A methionine lies on a helix of the target, its flexible, nonpolar side chain close to a run of glutamates. The target is a CSN8/PSMD8/EIF3K domain-containing protein from Dermanyssoidea, possibly a single domain of it, and the binder is a nanobody. Everything said here about binding, structures and outcomes alike, comes from computational prediction rather than measurement.

Target: MMLPTETAEEIRAKYTEMQIELENLEIERGAADEVPADSVTSELYLQLMAIYLIQNDLPNAKFVWKRAPDNIRKSASLSGMHRVFLALWSRDFPATYTALNGTNWTPSVQPLIADLRSLTVLRARSLLSNSYADVSQEDFCLLMGVPMSTEGVAEACAELGWTLNGGRVIPAKPAPPTEQPLMSEAHLAKLAEFISFLEC

Starting nanobody: QVQLQESGGGLVQAGGSLRLSCAASGSISSLGRHGWYRQAPGKQRELVAVIIGEIEIYADSVKGRFTISRDNAKNTVYLQMDSLRPEDTAVYYCNAKRSEGTKEDYWGQGTQVTVSS

Backbone model:
Amino acid sequence: MMLPTETAEEIRAKYTEMQIELENLEIERGAADEVPADSVTSELYLQLMAIYLIQNDLPNAKFVWKRAPDNIRKSASLSGMHRVFLALWSRDFPATYTALNGTNWTPSVQPLIADLRSLTVLRARSLLSNSYADVSQEDFCLLMGVPMSTEGVAEACAELGWTLNGGRVIPAKPAPPTEQPLMSEAHLAKLAEFISFLEC
Amino acid sequence: QVQLQESGGGLVQAGGSLRLSCAASGSISSLGRHGWYRQAPGKQRELVAVIIGEIEIYADSVKGRFTISRDNAKNTVYLQMDSLRPEDTAVYYCNAKRSEGTKEDYWGQGTQVTVSS
């Protein structure tokens, strides 16, 4: 089972400095009179788009894709990253896992893709534990990106400390400092606000 | 203040290899970006390779032949150059950039690489 061992904060912190340096490199190359559509530009945009997705900065990820030269935008790598962006934009967990698995990623971005998958799993885990009393085994697999097998689900639940009972997955409730409001209108309003920001 | 010094240049026959080293006078772990640039006679300085965290980016002309790496314990950045060609002949410069504060840009004085046919 490939459950993340890092927190979302730990994962994102790895990329803050890299994001700044990649942005600076783009600016420096654009200050020259012409910046050709070469391998440096291709790799720069691929890395930068992946990092923006890791940082949950969907608007900037969209802008990278929009400003990329046509040949780079149509490349297998950046086309694949765009499909990941679209899946994240729509908050479609199965589509996100499909997009992450659907491209033969170069070694240079494979660590970033692994971190994107981890962040997606962490988001699904948080959603399930905070918003559901229980969920079908099928829905658990779709949201968590786990293969549909009883052994796989049982292993994942054991690792999470969640219960598998009669084809239902029962999340262990996090030990929050306060339980108020528990899936109240305030929680739903925060979730809706967050979703609206991502769609912008 | 960081000072950079390149070494490892020299004369080599085509098809040969060289490893350039860039020693830093301060900790390189505090620098956000390290790179190698080169300038051939009569040409503008061009990017050869840059390393940002674990990300390595290479110019088309050297991709697959050159490898940039960093050893924080030795305060050194390397450029492994394999399958060298006469067109790789240039002065090679080490560069580092601080990502915080003043965004200072540090350059070495250069090391000559000459590839004979």

Residues are numbered sequentially along each chain, not by an antibody scheme. Initially, the binder's CDR2 isoleucines 52, 55 and 57 cover a target surface that includes Met18, Leu22 and Val40, while its Arg33 and Lys97 pair with target Glu28. Each variant carries mutations in the nanobody and is compared with the parent, the best design so far.

Gly32Ser + Lys97Tyr is predicted to destabilize the complex. In CDR1, Ser32 hydrogen bonds to target Glu17 and Glu21, where glycine made little contact. In CDR3, Tyr97 reaches target Glu21 and Asn24 but gives up the lysine's salt bridge to Glu28. The new hydrogen bonds may not repay the lost charge pair.

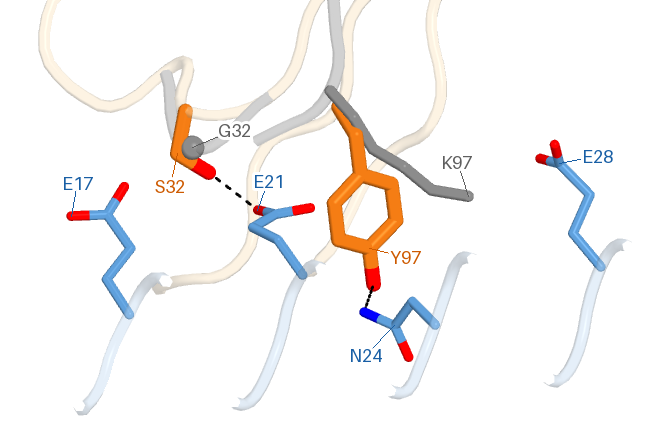
Gly32Ser + Lys97Tyr near target Glu17, Glu21, Asn24 and Glu28, with old side chains gray, new ones orange and target residues blue. The close-ups each come from a single predicted structure, whose polar contacts are dashed; some don't hold up in repeat predictions, and the text doesn't count them.

Gly32Val + Ile52Thr is predicted to destabilize the complex severely. No reliable binding mode emerges, so the new contacts are unknown. The parent's Ile52 rests against target Met18, Glu21 and Leu22, and a smaller, polar threonine may cover them poorly. Valine could also crowd position 32.

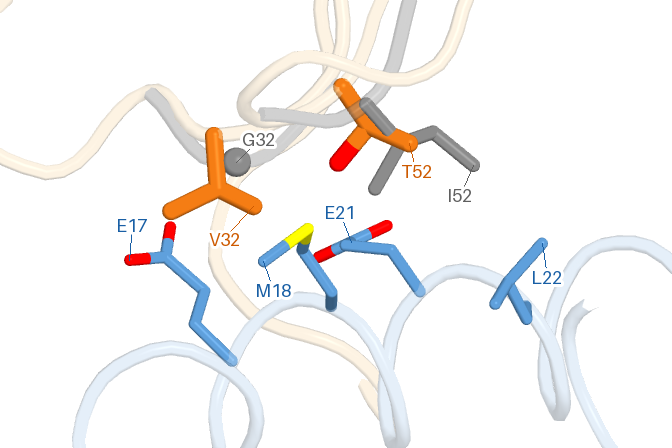
Ile52Thr + Gly32Val laid onto the parent's pose, with target Glu17, Met18, Glu21 and Leu22.

Ile55Leu + Ile57Asp is predicted to be strongly destabilizing. Again the nanobody finds no convincing placement. Leucine preserves the nonpolar character of position 55, beside target Met18 and Gln47. Aspartate, however, puts a negative charge where Ile57 lay against target Val40 and the acidic Glu43, making it the likelier cause.

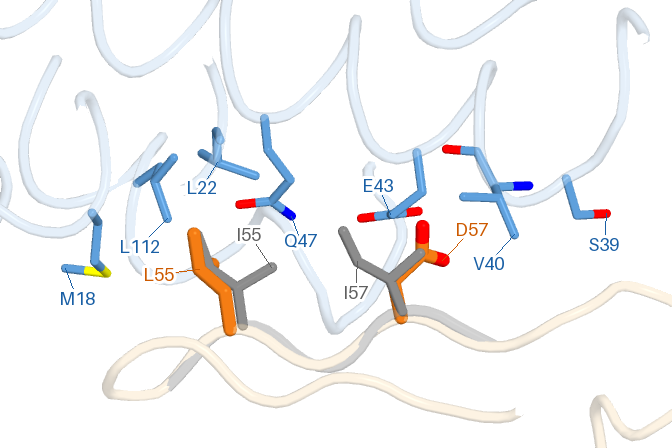
Ile55Leu + Ile57Asp laid onto the parent's pose, with target Met18, Val40, Glu43 and Gln47.

Ile55Leu + Ser99Pro is predicted to stabilize the complex and becomes the parent. Leu55 keeps target Met18 and Gln47 and adds Leu112, perhaps because it branches farther from the backbone. Pro99 loses the serine's hydrogen bond to target Glu17 but may stiffen CDR3. Binder Arg33 gains a salt bridge to target Glu21, and the binder's Glu56 backbone bonds to target Gln47. Leucine's presence here further implicates Asp57 in the preceding variant.

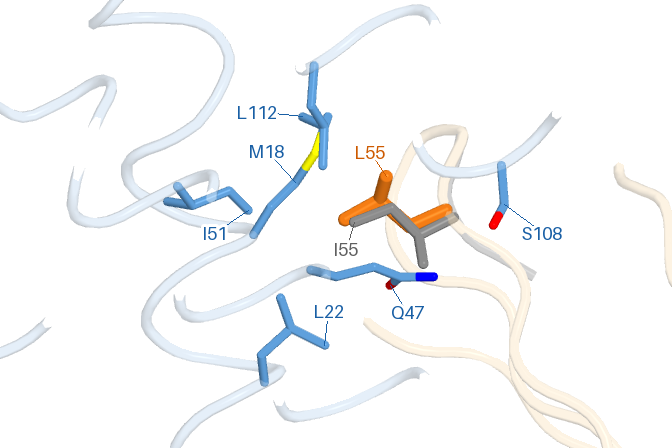
Ile55Leu among target Met18, Leu22, Gln47 and Leu112.

With Leu55Thr + Arg98Gln, the prediction is a sharp loss of stability. Thr55 hydrogen bonds to target Gln47 but no longer covers Met18 or Leu112, and the binder's newly gained bonds from Arg33 and Glu56 disappear. Position 98 only grazes target Glu21 in either form. Lost nonpolar packing is a plausible cause, though removing a positive charge near this acidic helix may contribute.

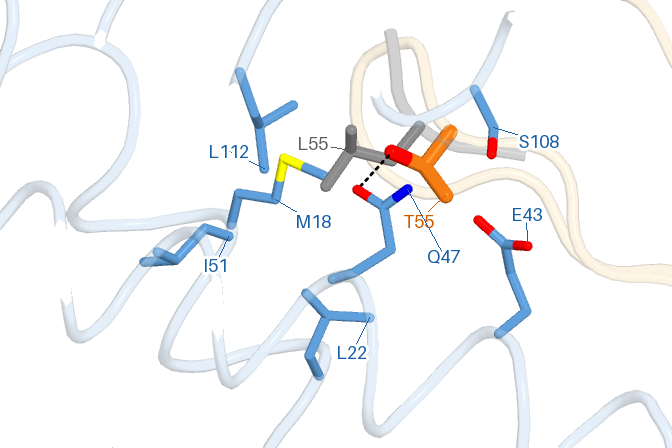
Leu55Thr with target Met18, Gln47 and Leu112.

Glu54Ile + Glu100Gly is predicted to stabilize the complex, and both mutations are carried forward. Glu54 scarcely met target Met18, whereas Ile54 packs against it and Pro111. Gly100 makes a backbone hydrogen bond to target Glu21 where glutamate had no lasting contact, and binder Leu55 now reaches target Leu22. Better packing and the removal of two negative charges facing an acidic surface could both help.

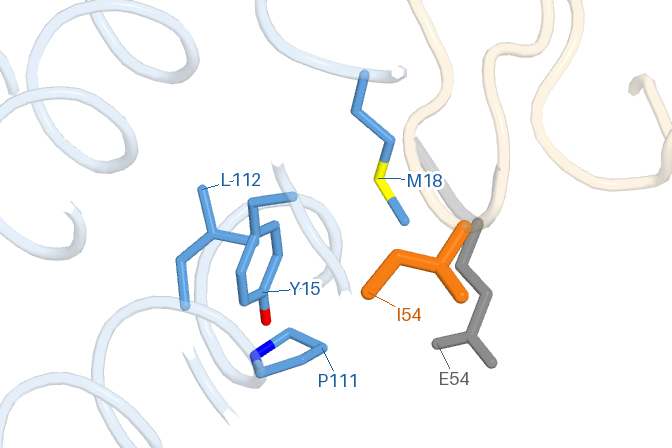
Glu54Ile beside target Tyr15, Met18, Pro111 and Leu112.

Glu56Leu + Gly101Tyr leaves predicted stability about the same. Position 56 binds target Gln47 through its backbone, which leucine does equally well. Tyr101 reaches target Ile20, where glycine only brushed Glu21 and Asn24, but the pair brings no net gain and is not retained.

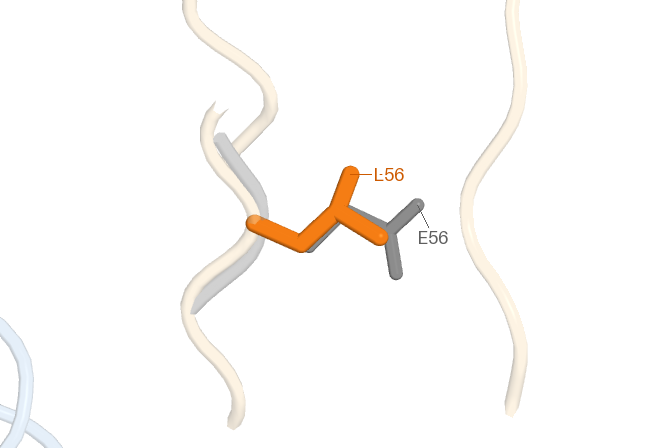
Glu56Leu, with no target residue close enough to be drawn.

Ala59Tyr + Gly101Asp is likewise predicted to be neutral. Tyr59 turns the alanine's glancing approach into packing against target Val40, while Asp101 makes no persistent contact. Either both changes matter little or their effects cancel.

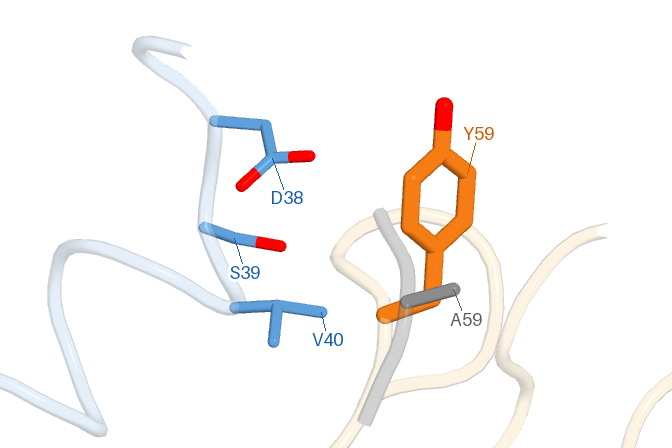
Ala59Tyr near target Asp38, Ser39 and Val40.

Gly53Ala + Tyr58Asp is predicted to destabilize the complex greatly. Ala53 sits more firmly on target Met18 than glycine did, but position 58 loses its backbone hydrogen bond to target Ser39, and binder Leu55 slips off target Leu22. CDR2 may need the backbone freedom of glycine, or aspartate may be unwelcome near the target's acidic residues.

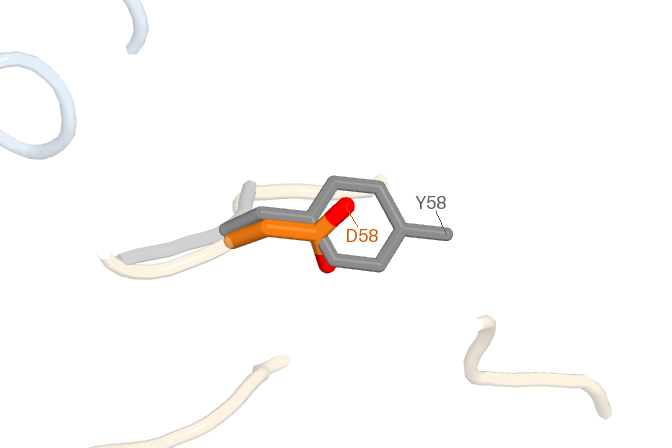
Tyr58Asp, with no target residue near enough to be shown.

Glu56Leu + Thr102Asn has little effect on predicted stability. The backbone bond from position 56 to target Gln47 survives, although binder Ile57 loses touch with that glutamine. Neither threonine nor asparagine at 102 engages the target steadily, which fits the indifference.

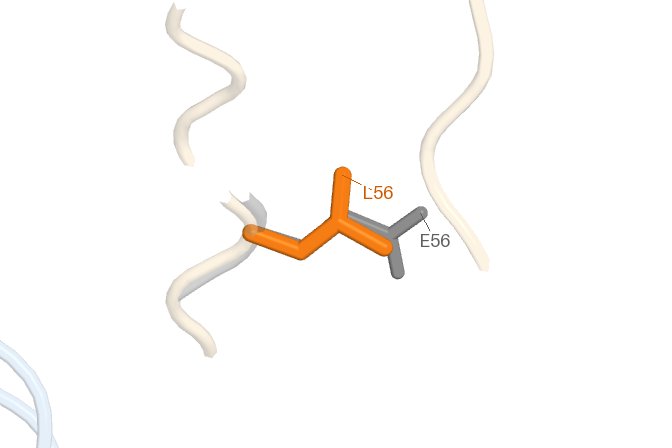
Glu56Leu, shown without target residues because none is close enough.

Gly32Ala + Gly101Tyr is predicted to stabilize the complex and becomes the parent. Ala32 packs against target Glu17 and Glu21, where glycine had no steady contact. Tyr101 lies against target Ile20 and Glu23 and hydrogen bonds to the latter. Binder Arg33 gains a bond to the target's Glu21 backbone, and binder Gly100 trades its Glu21 bond for one to target Asn24. Since Tyr101 gave no gain alongside Leu56, the alanine probably matters, directly or by helping to seat the tyrosine.

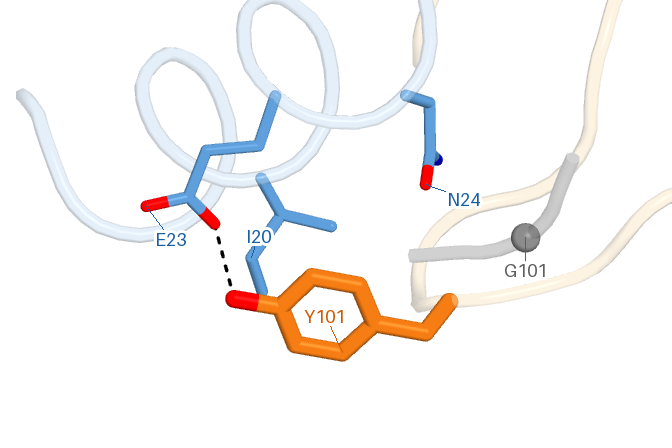
Gly101Tyr beside target Ile20, Glu23 and Asn24.

For Leu55Met + Tyr101Ile, a large destabilization is predicted. Met55 retains target Met18, Gln47 and Leu112 but exchanges Leu22 for Ile51. Ile101 loses the tyrosine's hold on target Ile20 and Glu23, and binder Gly100 loses a backbone bond to target Glu17. Earlier parents managed with glycine at 101, so the branched isoleucine may disturb CDR3, or methionine may fit less well than leucine.

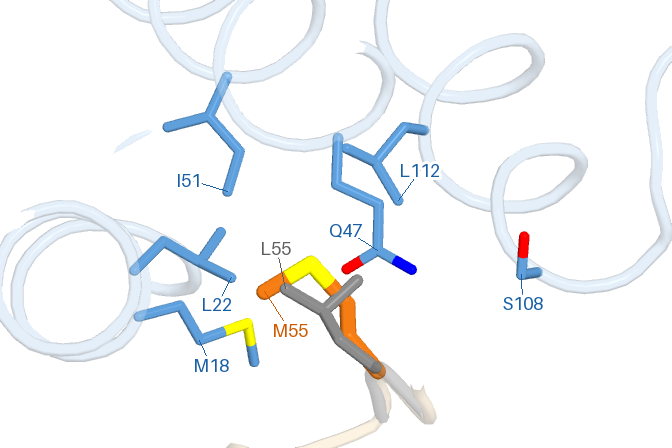
Leu55Met among target Met18, Leu22, Gln47, Ile51 and Leu112.

Arg33His + Ile52Asn is predicted to destabilize the complex severely. The nanobody adopts a different pose. His33 touches target Met18 and hydrogen bonds to Glu21, but the arginine's salt bridges to Glu21 and Glu28 are gone. Asn52 leaves target Met18, Glu21 and Leu22 to bond with Gln47. A charged anchor and a nonpolar one vanish together, and either loss could explain the shift.

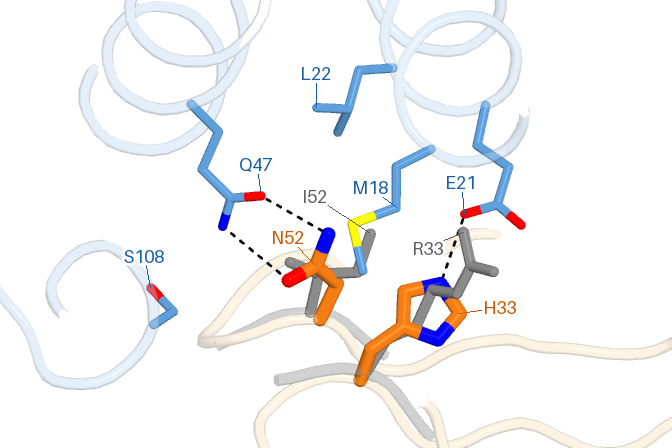
Arg33His + Ile52Asn, with the parent laid onto the new pose, near target Met18, Glu21, Leu22 and Gln47.

Pro99Val + Gly100Asn is predicted to be destabilizing. Val99 contacts target Glu17, as proline does in this parent, but Asn100 lacks the glycine's backbone bonds to target Glu17 and Asn24. Binder Tyr101 also leaves target Ile20, and a new salt bridge from binder Lys63 to target Glu43 does not make up the difference. The proline and glycine may together shape CDR3 against the helix.

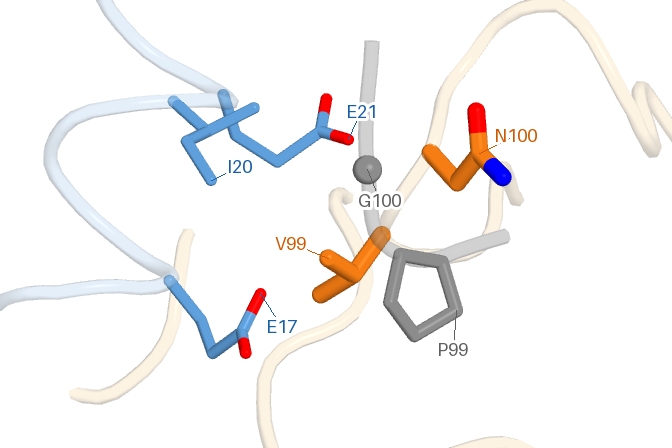
Pro99Val + Gly100Asn near target Glu17, Ile20 and Glu21.

Thr102Ser + Glu104Pro leaves the predicted complex about as stable as the parent's. Position 102 only skims target Asn24, and position 104 has no lasting contact before or after. Some contacts of binder Arg33 and Gly100 shift, but this later stretch of CDR3 appears peripheral.

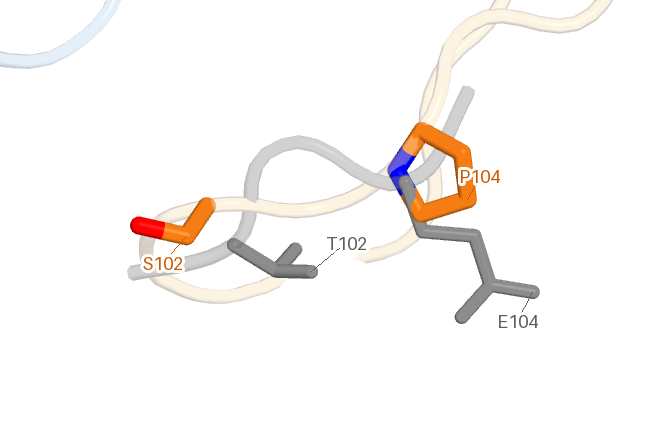
Thr102Ser + Glu104Pro, with no target residue close enough to appear.

Leu31Phe + Glu56Leu is predicted neither to stabilize nor to destabilize the complex appreciably. Neither side chain at 31 holds the target, and position 56 keeps its backbone bond to target Gln47. Binder Lys97 switches from target Glu28 to Glu21, suggesting that it can use either acidic partner.

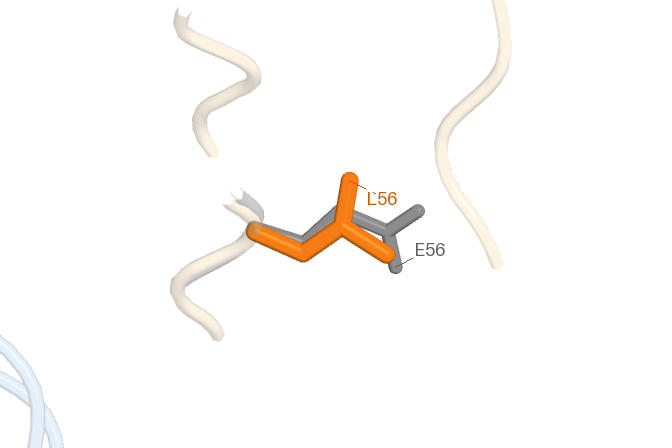
Glu56Leu, with no target residue within drawing distance.

Ala32Gly + Ile54Pro is predicted to destabilize the complex. Removing the methyl group at 32 gives up packing against target Glu17 and Glu21, while Pro54 keeps target Met18 but loses Pro111. Binder Leu55 and Tyr101 also lose contact with target Leu22 and Glu23, respectively. The interface seems to loosen in several places, and the two mutations' shares cannot be separated.

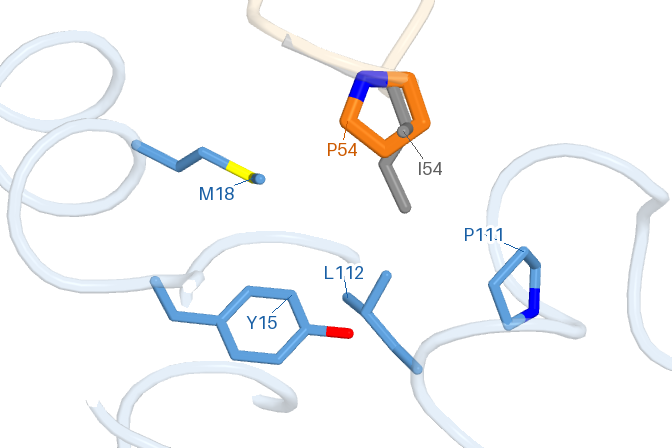
Ile54Pro beside target Tyr15, Met18, Pro111 and Leu112.

Ile52Tyr + Tyr101Trp is predicted to be strongly destabilizing. No dependable pose is found. Tyrosine may be too bulky for the place Ile52 occupies against target Met18, Glu21 and Leu22, and tryptophan lacks the hydroxyl with which Tyr101 can bond to target Glu23.

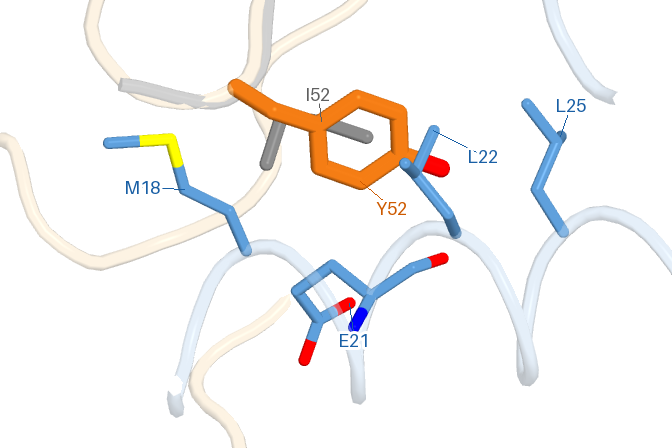
Ile52Tyr laid onto the parent's pose, with target Met18, Glu21, Leu22 and Leu25.

The best design overall carries Gly32Ala + Glu54Ile + Ile55Leu + Ser99Pro + Glu100Gly + Gly101Tyr. It is predicted to form a far more stable complex than the starting nanobody, with a confidently modelled interface.

Final nanobody: QVQLQESGGGLVQAGGSLRLSCAASGSISSLARHGWYRQAPGKQRELVAVIIGILEIYADSVKGRFTISRDNAKNTVYLQMDSLRPEDTAVYYCNAKRPGYTKEDYWGQGTQVTVSS

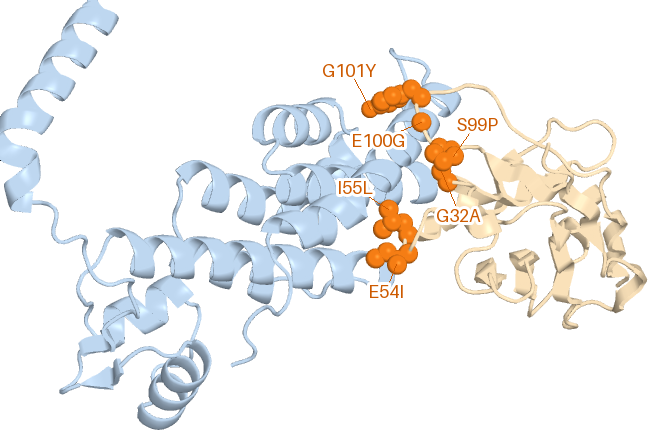
The final complex, with the target pale blue, the binder pale orange and side chains that differ from the start as orange spheres.

The predictions favor a binder that matches two kinds of surface, although paired mutations leave individual contributions uncertain. The nonpolar patch of target Met18, Leu22, Pro111 and Leu112 suits aliphatic CDR2 side chains: isoleucine at 52 and 54 and leucine at 55. Binder Ile57 extends this cover to target Val40 and Leu44, with binder Leu47 also on Val40 and Asp60 hydrogen bonded to target Ser39. The acidic surface around target Glu21 and Glu28 suits the positive charges of binder Arg33 and Lys97. Along the same helix, the predictions favor a small alanine at binder position 32, proline and glycine at 99 and 100, and a tyrosine at 101 that reaches target Ile20 and Glu23.

Binder positions 31, 56, 102 and 104 appear tolerant. The predictions argue against polar or bulky replacements for Ile52, threonine or methionine at 55, aspartate at 57 or 58, and trading salt bridges or nonpolar packing for new hydrogen bonds.